# Shaping a Nanobody Around an Acetyltransferase Surface

A tryptophan is the most distinctive residue of this site. It sits on a helix of the target, close to small and greasy strand residues, while charged loops lie to either side. A binder must therefore suit both oily and charged surfaces. The target is an N-acetyltransferase from Rhodobacterales, a member of a large class of enzymes that move acetyl groups onto amines. The binder is a nanobody, which reaches the target through three loops, CDR1, CDR2 and CDR3.

All structures and binding outcomes here were computed, not measured in a laboratory.

Target sequence: MSPRFPEFSRDMRAGEEGAVDDLLTRAYGDASAARVIGDLRRSGLVAGEVVLPYRGTIVGYYALSRMQAPDDLLCVGPMAIDPDWQRAGHGRRLIGLLAEWARLTKQGVIAKGPQGFFLRAGFRSVADDIAIAGPERDLPELRFPAALGR

Starting nanobody: QVQLQESGGGTVQPGGSLKLSCSAAPEAARRFVGMGWFRQAPGQEREFVAGIRFLQGSTYYADSVKGRFTISRDNAMNAVYLQMNSVKAEDTAVYYCAAERNPGSVEDPESYDYWGQGTQVTVSS

Backbone model:
């Protein structure tokens, strides 16, 4: 069996929403994450969407959305790696590139979720299930987009 | 109010080169997810020329300019450039810089929230 590698990540293109919805549904086991990104797009909070392509398909994804407070931070979510591609380091590489982008552009990026994954990808812990990439800064009370649940 | 500042327009001979630039104040530019160039010749609708998304650096080009024009970004200067090479008479137009706050269709002017005043490019022998 030959090893396979995804193509370089890139900005999502118009028209790829269905493929991203399908990926999120496969990875989460239901439509919850696809509904979340749909709500984020409709609310005008999405600042970026990144795909990890492979031979015309999408095998990885994350979204960046603007925080409600402070409004100069972005947050990660939803994100997914195709179940057939998981446990091969692709998620860590994808989010590692995001962490490096945050550092180089001096853009703070907040992640809520499992600390170990984000820390291994280059984020820093700042609270319970909260990690940040980008420049050192003091954090006021954080308010996430409503579609992300908290 | 967001202000996009265009420069670099002028007259150029067919086959020549010209470089347009567009910038915004750093605090406004931090909220942009991408920028693009559109052009409008007299009596015609505004048409897409080139676009760039900032997160991954993806670039987009109208078929009429592929291989001749290059869009690029200078993160430190919060500026976007359009290098125009091998220009043709049909490239004569007012060129507009535009910026978007949310990802949309890069080629759709309705996806762009802010517009510059335009800079004239004239290709003449």
């Amino acid at each position: 069996m030959s090893p396979r590698f995804p193509e370089f990540s890139r900005d999502m293109r118009a028209g790829e929403e269905g493929a991203v919805d399908d990926l999120l549904t496969r990875a989460y086991g239901d439509a919850s994450a696809a509904r979340v990104i749909g709500d984020l797009r409709r609310s005008g909070l999405v600042a970026g969407e990144v795909v990890l392509p492979y031979r015309g398909t999408i095998v990885g994804y994350y979204a960046l959305s603007r925080m409600q407070a402070p409004d100069d931070l972005l947050c990660v979510g939803p994100m997914a790696i195709d179940p057939d591609w998981q446990r091969a380091g692709h998620g860590r590489r994808l989010i590692g590139l995001l962490a490096e982008w945050a550092r180089l552009t001096k853009q703070g990026v907040i992640a809520k979720g499992p600390q170990g994954f984000f820390l291994r990808a280059g984020f820093r812990s700042v609270a319970d299930d909260i990690a940040i990439a980008g420049p050192e800064r003091d954090l006021p009370e954080l308010r996430f987009p409503a579609a992300l649940g908290r | 109010q967001v202000q996009l500042q265009e420069s670099g327009g002028g007259t150029v001979q067919p086959g020549g080169s010209l470089k347009l630039s567009c910038s915004a104040a750093p605090e406004a530019a931090r909220r942009f997810v991408g920028m693009g160039w559109f052009r409008q010749a007299p009596g015609q609708e505004r048409e897409f020329v080139a676009g760039i998304r900032f997160l991954q650096g993806s670039t987009y080009y109208a078929d009429s300019v592929k291989g001749r024009f290059t869009i690029s970004r200078d993160n430190a200067m919060n500026a976007v450039y359009l290098q125009m090479n091998s220009v043709k008479a049909e490239d004569t137009a007012v060129y507009y810089c535009a910026a978007e706050r949310n990802p949309g269709s890069v080629e759709d002017p309705e996806s762009y929230d802010y517009w510059g005043q335009g800079t004239q490019v004239t290709v003449s022998s």

Residues are numbered sequentially along each chain, not by an antibody scheme. Each variant was compared with the parent, the best design so far.

## The tryptophan patch and the acidic pair

The first variant carried two CDR2 replacements, phenylalanine 54 to serine and leucine 55 to glutamine. Predicted affinity decreased sharply, and the starting design remained the parent. There, the binder's Leu55 lay against the target's Gly48, Val50, Leu64 and Trp101, while Phe54 only grazed Trp101. The model did not settle on a reliable placement for the variant, so its new contacts cannot be read. Glutamine's polarity probably suited this greasy patch poorly, though the two replacements were not separated.

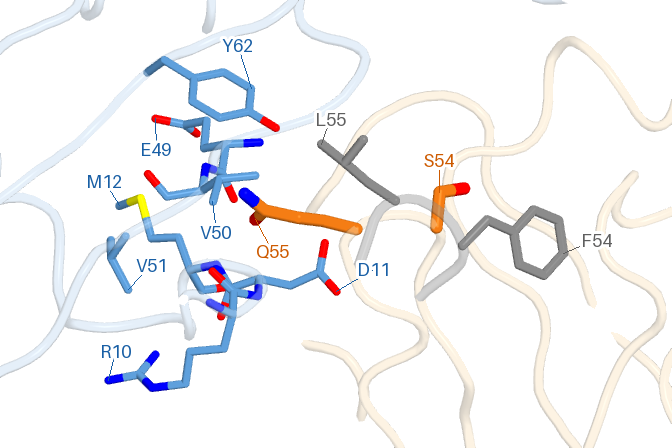
Phenylalanine 54 to serine and leucine 55 to glutamine, laid onto the earlier pose, with the old side chains gray, the new ones orange and target residues including Val50 and Tyr62 blue. The close-ups each come from a single predicted structure, whose polar contacts are dashed; some don't hold up in repeat predictions, and the text doesn't count them.

The next variant changed CDR1, with arginine 31 to tyrosine and valine 33 to methionine. It was predicted to boost binding and became the parent. Arg31 had formed a salt bridge with the target's Asp71 but also sat near the like-charged Arg66. Tyr31 kept the backbone hydrogen bond to Arg66, hydrogen-bonded to Asp71 and touched Asp72. Met33 extended Val33's contact with Ala47 to Leu74 and Trp101. Methionine's longer greasy side chain may have helped, but the gain belongs to the pair.

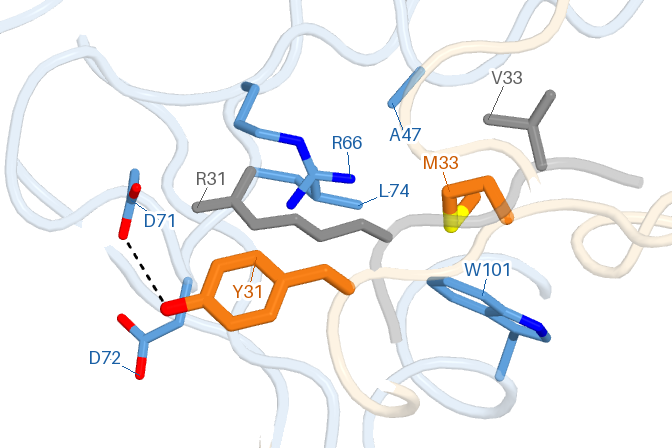
Arginine 31 to tyrosine and valine 33 to methionine, shown with the target's Ala47, Arg66, Asp71, Asp72, Leu74 and Trp101.

Tyrosine 31 to lysine was then combined with arginine 101 to glutamate in CDR3. Predicted affinity decreased, and the parent stayed. Lys31 gained a salt bridge with the target's Asp71, but Glu101 lost the one that Arg101 had made there. Only the backbone hydrogen bond from position 101 to Arg66 survived. Glutamate's negative charge was probably a poor match for neighboring Asp71.

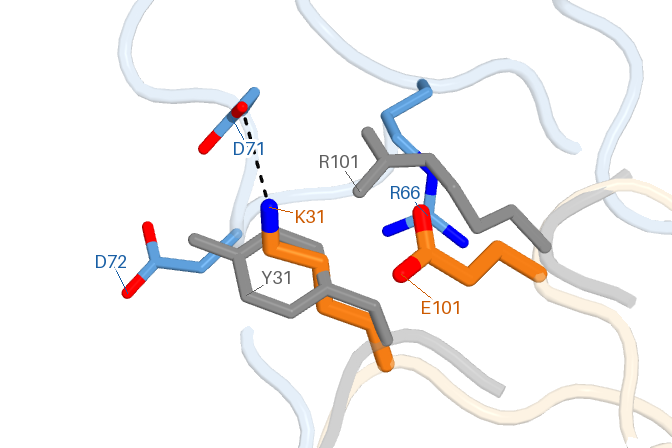
Tyrosine 31 to lysine and arginine 101 to glutamate, shown with the target's Arg66, Asp71 and Asp72.

## The aspartate 11 loop and the glycine 44 stretch

Another variant combined glutamine 56 to glycine in CDR2 with asparagine 102 to glycine and glutamate 107 to aspartate in CDR3. It was predicted to diminish binding severely, so the parent was kept. Gln56 had hydrogen-bonded to the target's Ser9 and lain along Arg10, Asp11 and Val50. Asn102 had hydrogen-bonded to Arg66 and the backbone of Gly44, whereas Glu107 had no lasting contact. No dependable pose emerged. Glycine has no side chain to replace those contacts, a likely reason for the loss.

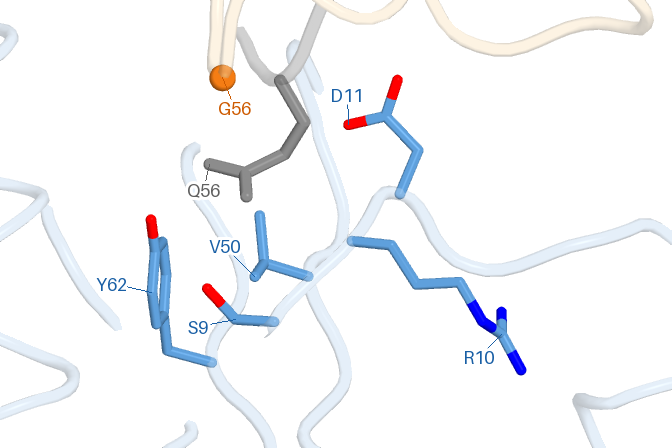
Glutamine 56 to glycine, shown with the target's Ser9, Arg10, Asp11, Val50 and Tyr62.

Two more CDR2 replacements followed, arginine 53 to lysine and serine 58 to valine. Predicted affinity decreased greatly, leaving the parent in place. Arg53 had made only light contact with the target's Asp11 and Met12. Ser58 had been more engaged, with hydrogen bonds to Asp11 from both its backbone and its side chain. The variant's pose was too uncertain to interpret. Valine cannot make the side-chain hydrogen bond, which may have contributed, but the pairing leaves the cause open.

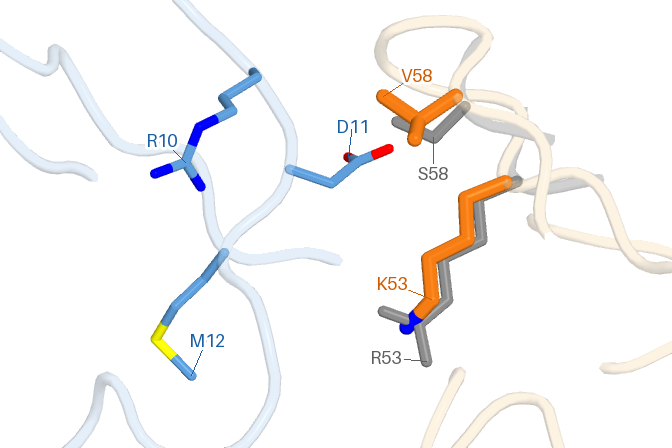
Arginine 53 to lysine and serine 58 to valine, shown with the target's Arg10, Asp11 and Met12.

Leucine 55 to phenylalanine was tried alongside asparagine 102 to proline. This too was predicted to diminish binding by a wide margin, and the parent held. Leu55 still covered the target's Gly48, Val50, Leu64 and Trp101, and Asn102 still bonded to the Gly44 backbone. The variant gave no trustworthy view of either new residue. Phenylalanine is greasy but bulkier than leucine, so size could be a problem; proline could equally be responsible.

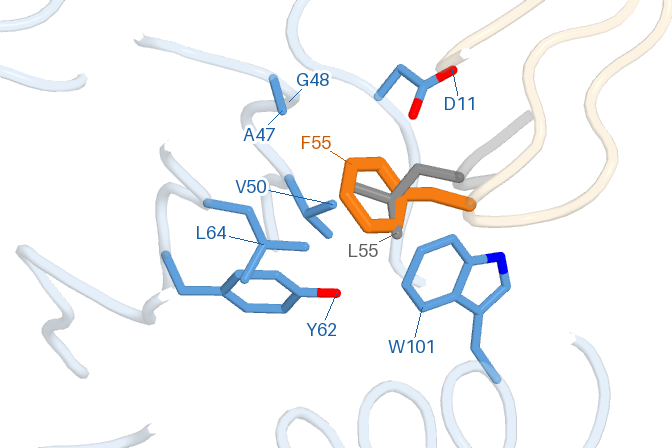
Leucine 55 to phenylalanine, shown with target residues including Gly48, Val50, Leu64 and Trp101.

The next variant joined glutamine 56 to lysine with proline 103 to threonine and aspartate 108 to serine, the latter two in CDR3. Predicted affinity increased, and this design became the parent. Lys56 kept its predecessor's hydrogen bonds to the target's Ser9 and Asp11 and added contact with Ser9. Thr103 kept Pro103's contact with Ala47 and gained side-chain and backbone hydrogen bonds to the Val46 backbone. Position 108 had no lasting contact before or after. Threonine's hydroxyl, absent from proline, offers a plausible reason, although lysine may also have helped.

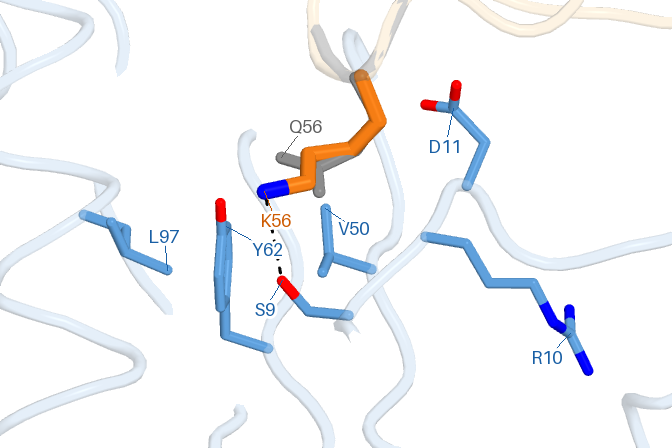
Glutamine 56 to lysine, shown with target residues including Ser9, Arg10, Asp11 and Val50.

## Around arginine 66

Three replacements came next: phenylalanine 54 to leucine, arginine 101 to tryptophan and asparagine 102 to lysine. Predicted affinity fell steeply, so the parent was unchanged. The binder's new Trp101 stayed beside the target's Arg66 but lost the salt bridge with Asp71. Lys102 lost its predecessor's hydrogen bonds to Arg66 and the Gly44 backbone, keeping only faint contacts nearby. Leu54, like Phe54, merely brushed the target's Trp101. The loss of arginine's charge beside Asp71 probably mattered, but its share cannot be isolated.

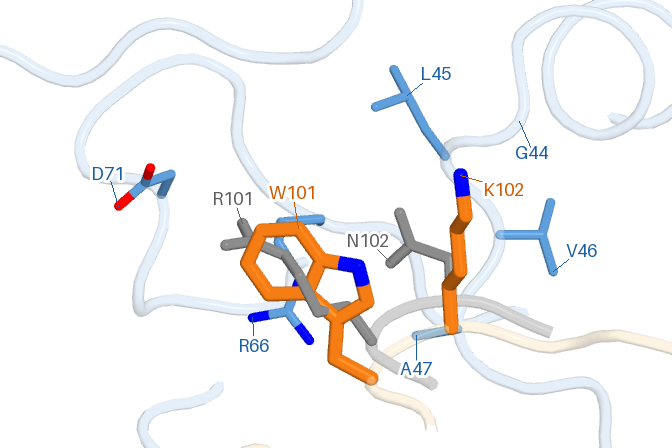
Arginine 101 to tryptophan and asparagine 102 to lysine, shown with target residues including Gly44, Val46, Arg66 and Asp71.

Arginine 30 to leucine, in CDR1, was paired with arginine 101 to lysine. The variant was predicted to diminish binding strongly, and the parent remained. Arg30 had formed a salt bridge with the target's Asp72, and Arg101 one with Asp71. Neither new residue could be placed with confidence. Uncharged leucine cannot make a salt bridge with Asp72, a probable weakness; lysine keeps its positive charge, so its effect is less clear.

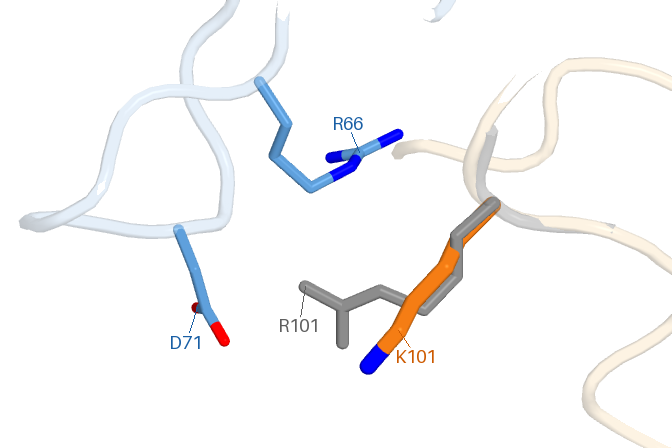
Arginine 101 to lysine, laid onto the earlier pose, with the target's Arg66 and Asp71.

A further variant changed phenylalanine 32 to isoleucine in CDR1, with asparagine 102 to threonine and glutamate 110 to serine in CDR3. It was predicted to boost binding and became the new parent. Ile32 made slight contact with the target's Arg66 and Gln107, where Phe32 had none that lasted. Thr102 kept the hydrogen bond to the Gly44 backbone and the contacts with Leu45 and Val46, but gave up Arg66. Position 110 stayed clear of the target. Elsewhere, Arg30 gained a backbone hydrogen bond to Arg66, and Arg101 a side-chain bond to the Asp71 backbone. Threonine is small yet polar, which may explain why it fitted here, but the three replacements share the credit.

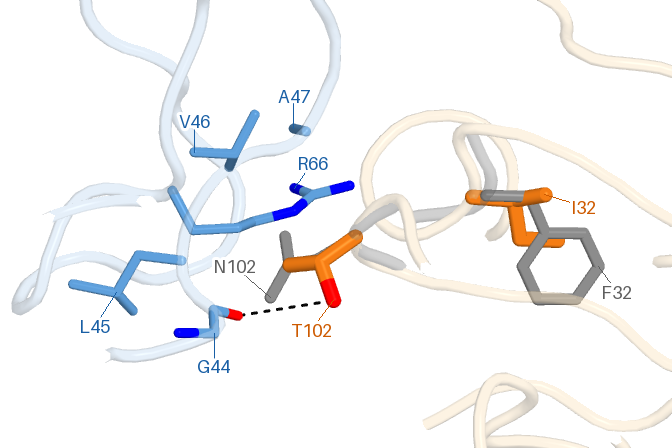
Phenylalanine 32 to isoleucine and asparagine 102 to threonine, shown with target residues including Gly44, Leu45, Val46 and Arg66.

Serine 58 to asparagine was then tested with arginine 101 to asparagine. Predicted affinity decreased drastically; the parent was retained. Ser58 had been held to the target's Asp11, and Arg101 to Asp71 by a salt bridge. The model could not fix the variant's position. Asparagine is polar but uncharged, so at position 101 it could not restore that salt bridge, a likely but unisolated cause.

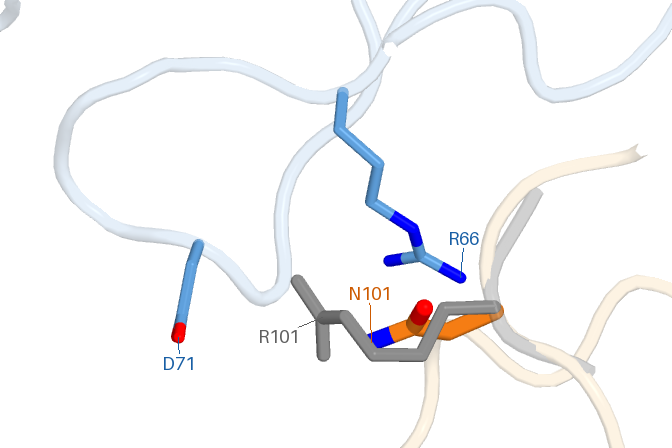
Arginine 101 to asparagine, laid onto the earlier pose, with the target's Arg66 and Asp71.

## The central patch and its edges

Leucine 55 to threonine, glycine 57 to alanine and threonine 103 to proline formed the next variant. Binding was predicted to diminish heavily, and the parent stood. Leu55 had covered the target's central greasy patch, Gly57 had lightly touched Asp11, and Thr103 had bonded to the Val46 backbone. The replacements' own contacts remained unresolved. Threonine is smaller and more polar than leucine, a reasonable explanation at position 55, but all three sites changed together.

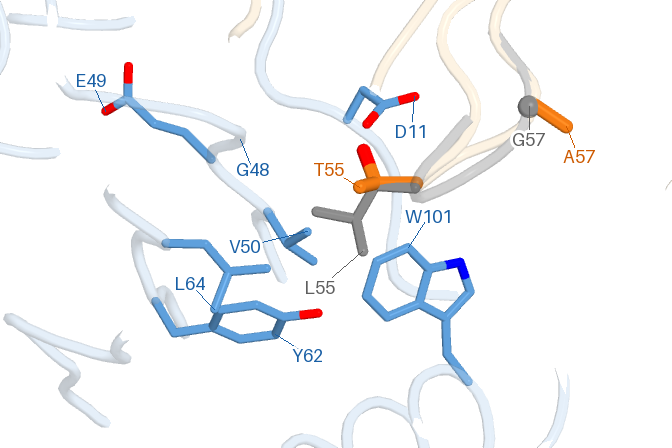
Leucine 55 to threonine and glycine 57 to alanine, laid onto the earlier pose, with target residues including Asp11, Val50, Leu64 and Trp101.

Lysine 56 to serine came with threonine 102 to leucine. Predicted affinity dropped far below the parent's, which was kept. Lys56 had hydrogen-bonded to the target's Ser9 and run along Arg10, Asp11 and Val50, while Thr102 had bonded to the Gly44 backbone. No firm interface was predicted for the variant. Leucine cannot supply that side-chain hydrogen bond, one possible reason among two changes.

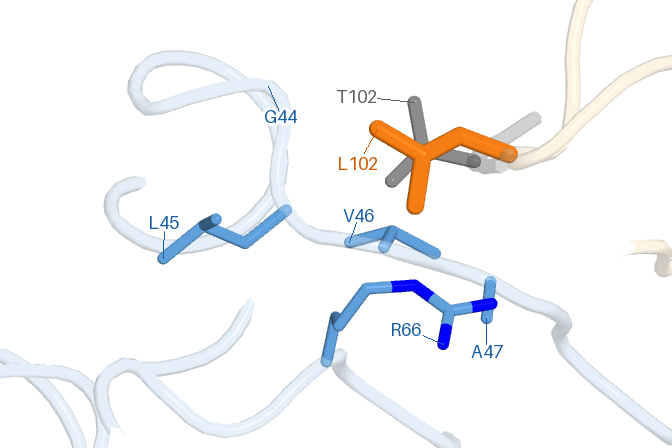
Threonine 102 to leucine, shown with target residues including Gly44, Leu45 and Val46.

Another variant altered CDR2 alone: phenylalanine 54 to lysine, leucine 55 to isoleucine and serine 58 to leucine. Predicted affinity was essentially unchanged, and the parent was not replaced. Lys54 made firmer contact with the target's Trp101, and Ile55 reproduced all of Leu55's contacts. Leu58 kept the backbone hydrogen bond to Asp11 but lost the side-chain one. Backbone hydrogen bonds from Lys56 and Gly57 to Asp11 also appeared. Isoleucine matches leucine in size and greasiness, which may help explain the tolerance.

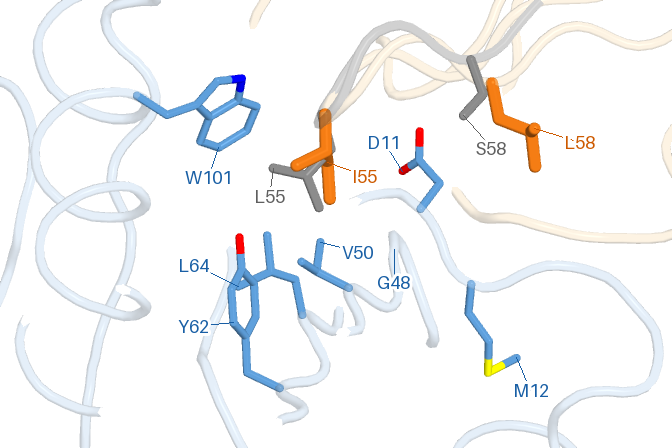
Leucine 55 to isoleucine and serine 58 to leucine, shown with target residues including Asp11, Val50, Leu64 and Trp101.

Isoleucine 32 back to phenylalanine was joined by threonine 102 to arginine and threonine 103 to tyrosine. It was predicted to diminish binding greatly, so the parent endured. Phe32 lost the slight contacts of Ile32. Arg102 still bonded to the target's Gly44 backbone but left Leu45 and Val46. Tyr103 exchanged its bonds with Val46 for others with Asp11 and the Ala47 backbone. Tyrosine's greater bulk may have disturbed this edge, though the new contacts alone do not explain so large a loss.

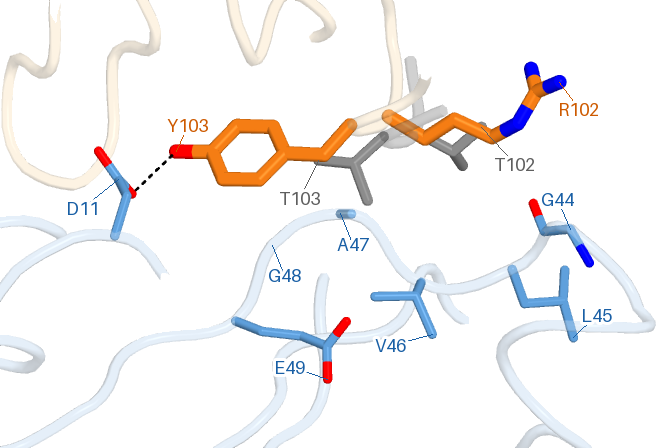
Threonine 102 to arginine and threonine 103 to tyrosine, shown with target residues including Asp11, Gly44, Val46 and Ala47.

Arginine 30 to lysine was combined with isoleucine 32 to tryptophan. Predicted affinity decreased, and the parent was again retained. Arg30 had held the target's Asp72 by a salt bridge and Arg66 by a backbone hydrogen bond; Lys30 lost both and only skimmed Gln107. The binder's Trp32 found no lasting contact. Since lysine is also positive, charge alone evidently did not preserve the salt bridge.

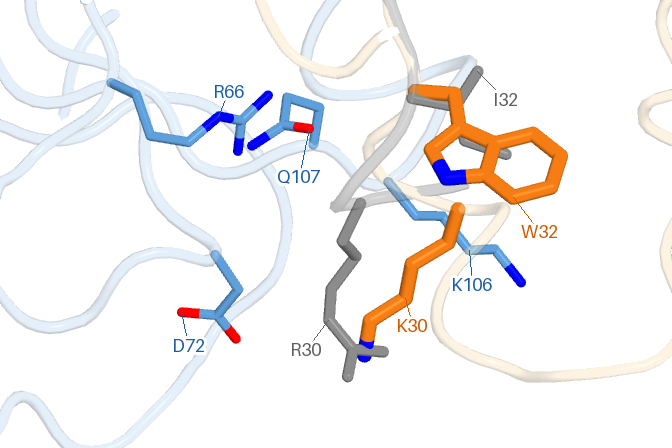
Arginine 30 to lysine and isoleucine 32 to tryptophan, shown with the target's Arg66, Asp72, Lys106 and Gln107.

The best design was therefore the parent carrying Tyr31, Ile32, Met33, Lys56, Thr102, Thr103, Ser108 and Ser110. Its predicted affinity was far higher than the starting design's.

Best nanobody: QVQLQESGGGTVQPGGSLKLSCSAAPEAARYIMGMGWFRQAPGQEREFVAGIRFLKGSTYYADSVKGRFTISRDNAMNAVYLQMNSVKAEDTAVYYCAAERTTGSVESPSSYDYWGQGTQVTVSS

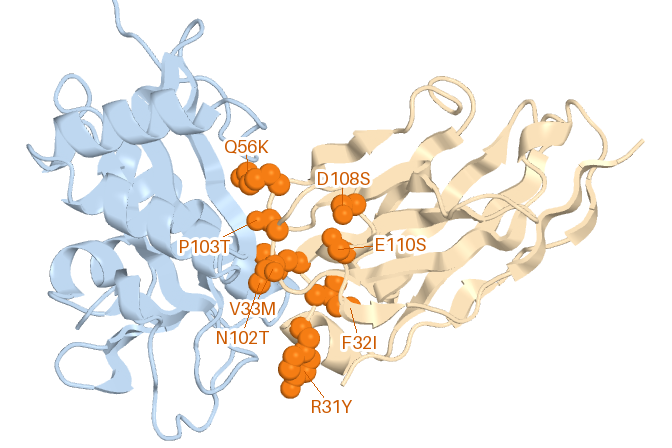
The whole complex, with the target pale blue, the binder pale orange and side chains that differ from the start shown as orange spheres.

## What this target wants from a binder

The predictions favor a greasy, mid-sized side chain at binder position 55, facing the target's Val50, Leu64 and Trp101. Leucine served well and isoleucine was tolerated; glutamine, threonine and phenylalanine appeared only in much weaker variants. Methionine at position 33 suits the neighboring surface.

Toward the target's Asp71 and Asp72, they favor arginine at positions 101 and 30, with tyrosine at 31. Every replacement of either arginine came in a weaker variant, lysine included, but always beside another change.

Near the target's Ser9 and Asp11, a long polar side chain at position 56 is favored, lysine or glutamine rather than glycine or serine. Serine 58 is a sound choice, yet its side-chain hydrogen bond is not clearly essential, because leucine was tolerated in one combination.

Along the target's Gly44 to Ala47, threonine at positions 102 and 103 is favored. Glycine, proline, lysine, leucine and arginine at 102, and tyrosine at 103, are best avoided. Proline 103 worked in earlier parents, but returning to it coincided with a large predicted loss. Because most replacements were tested in company, these are preferences to test one at a time, not fixed rules.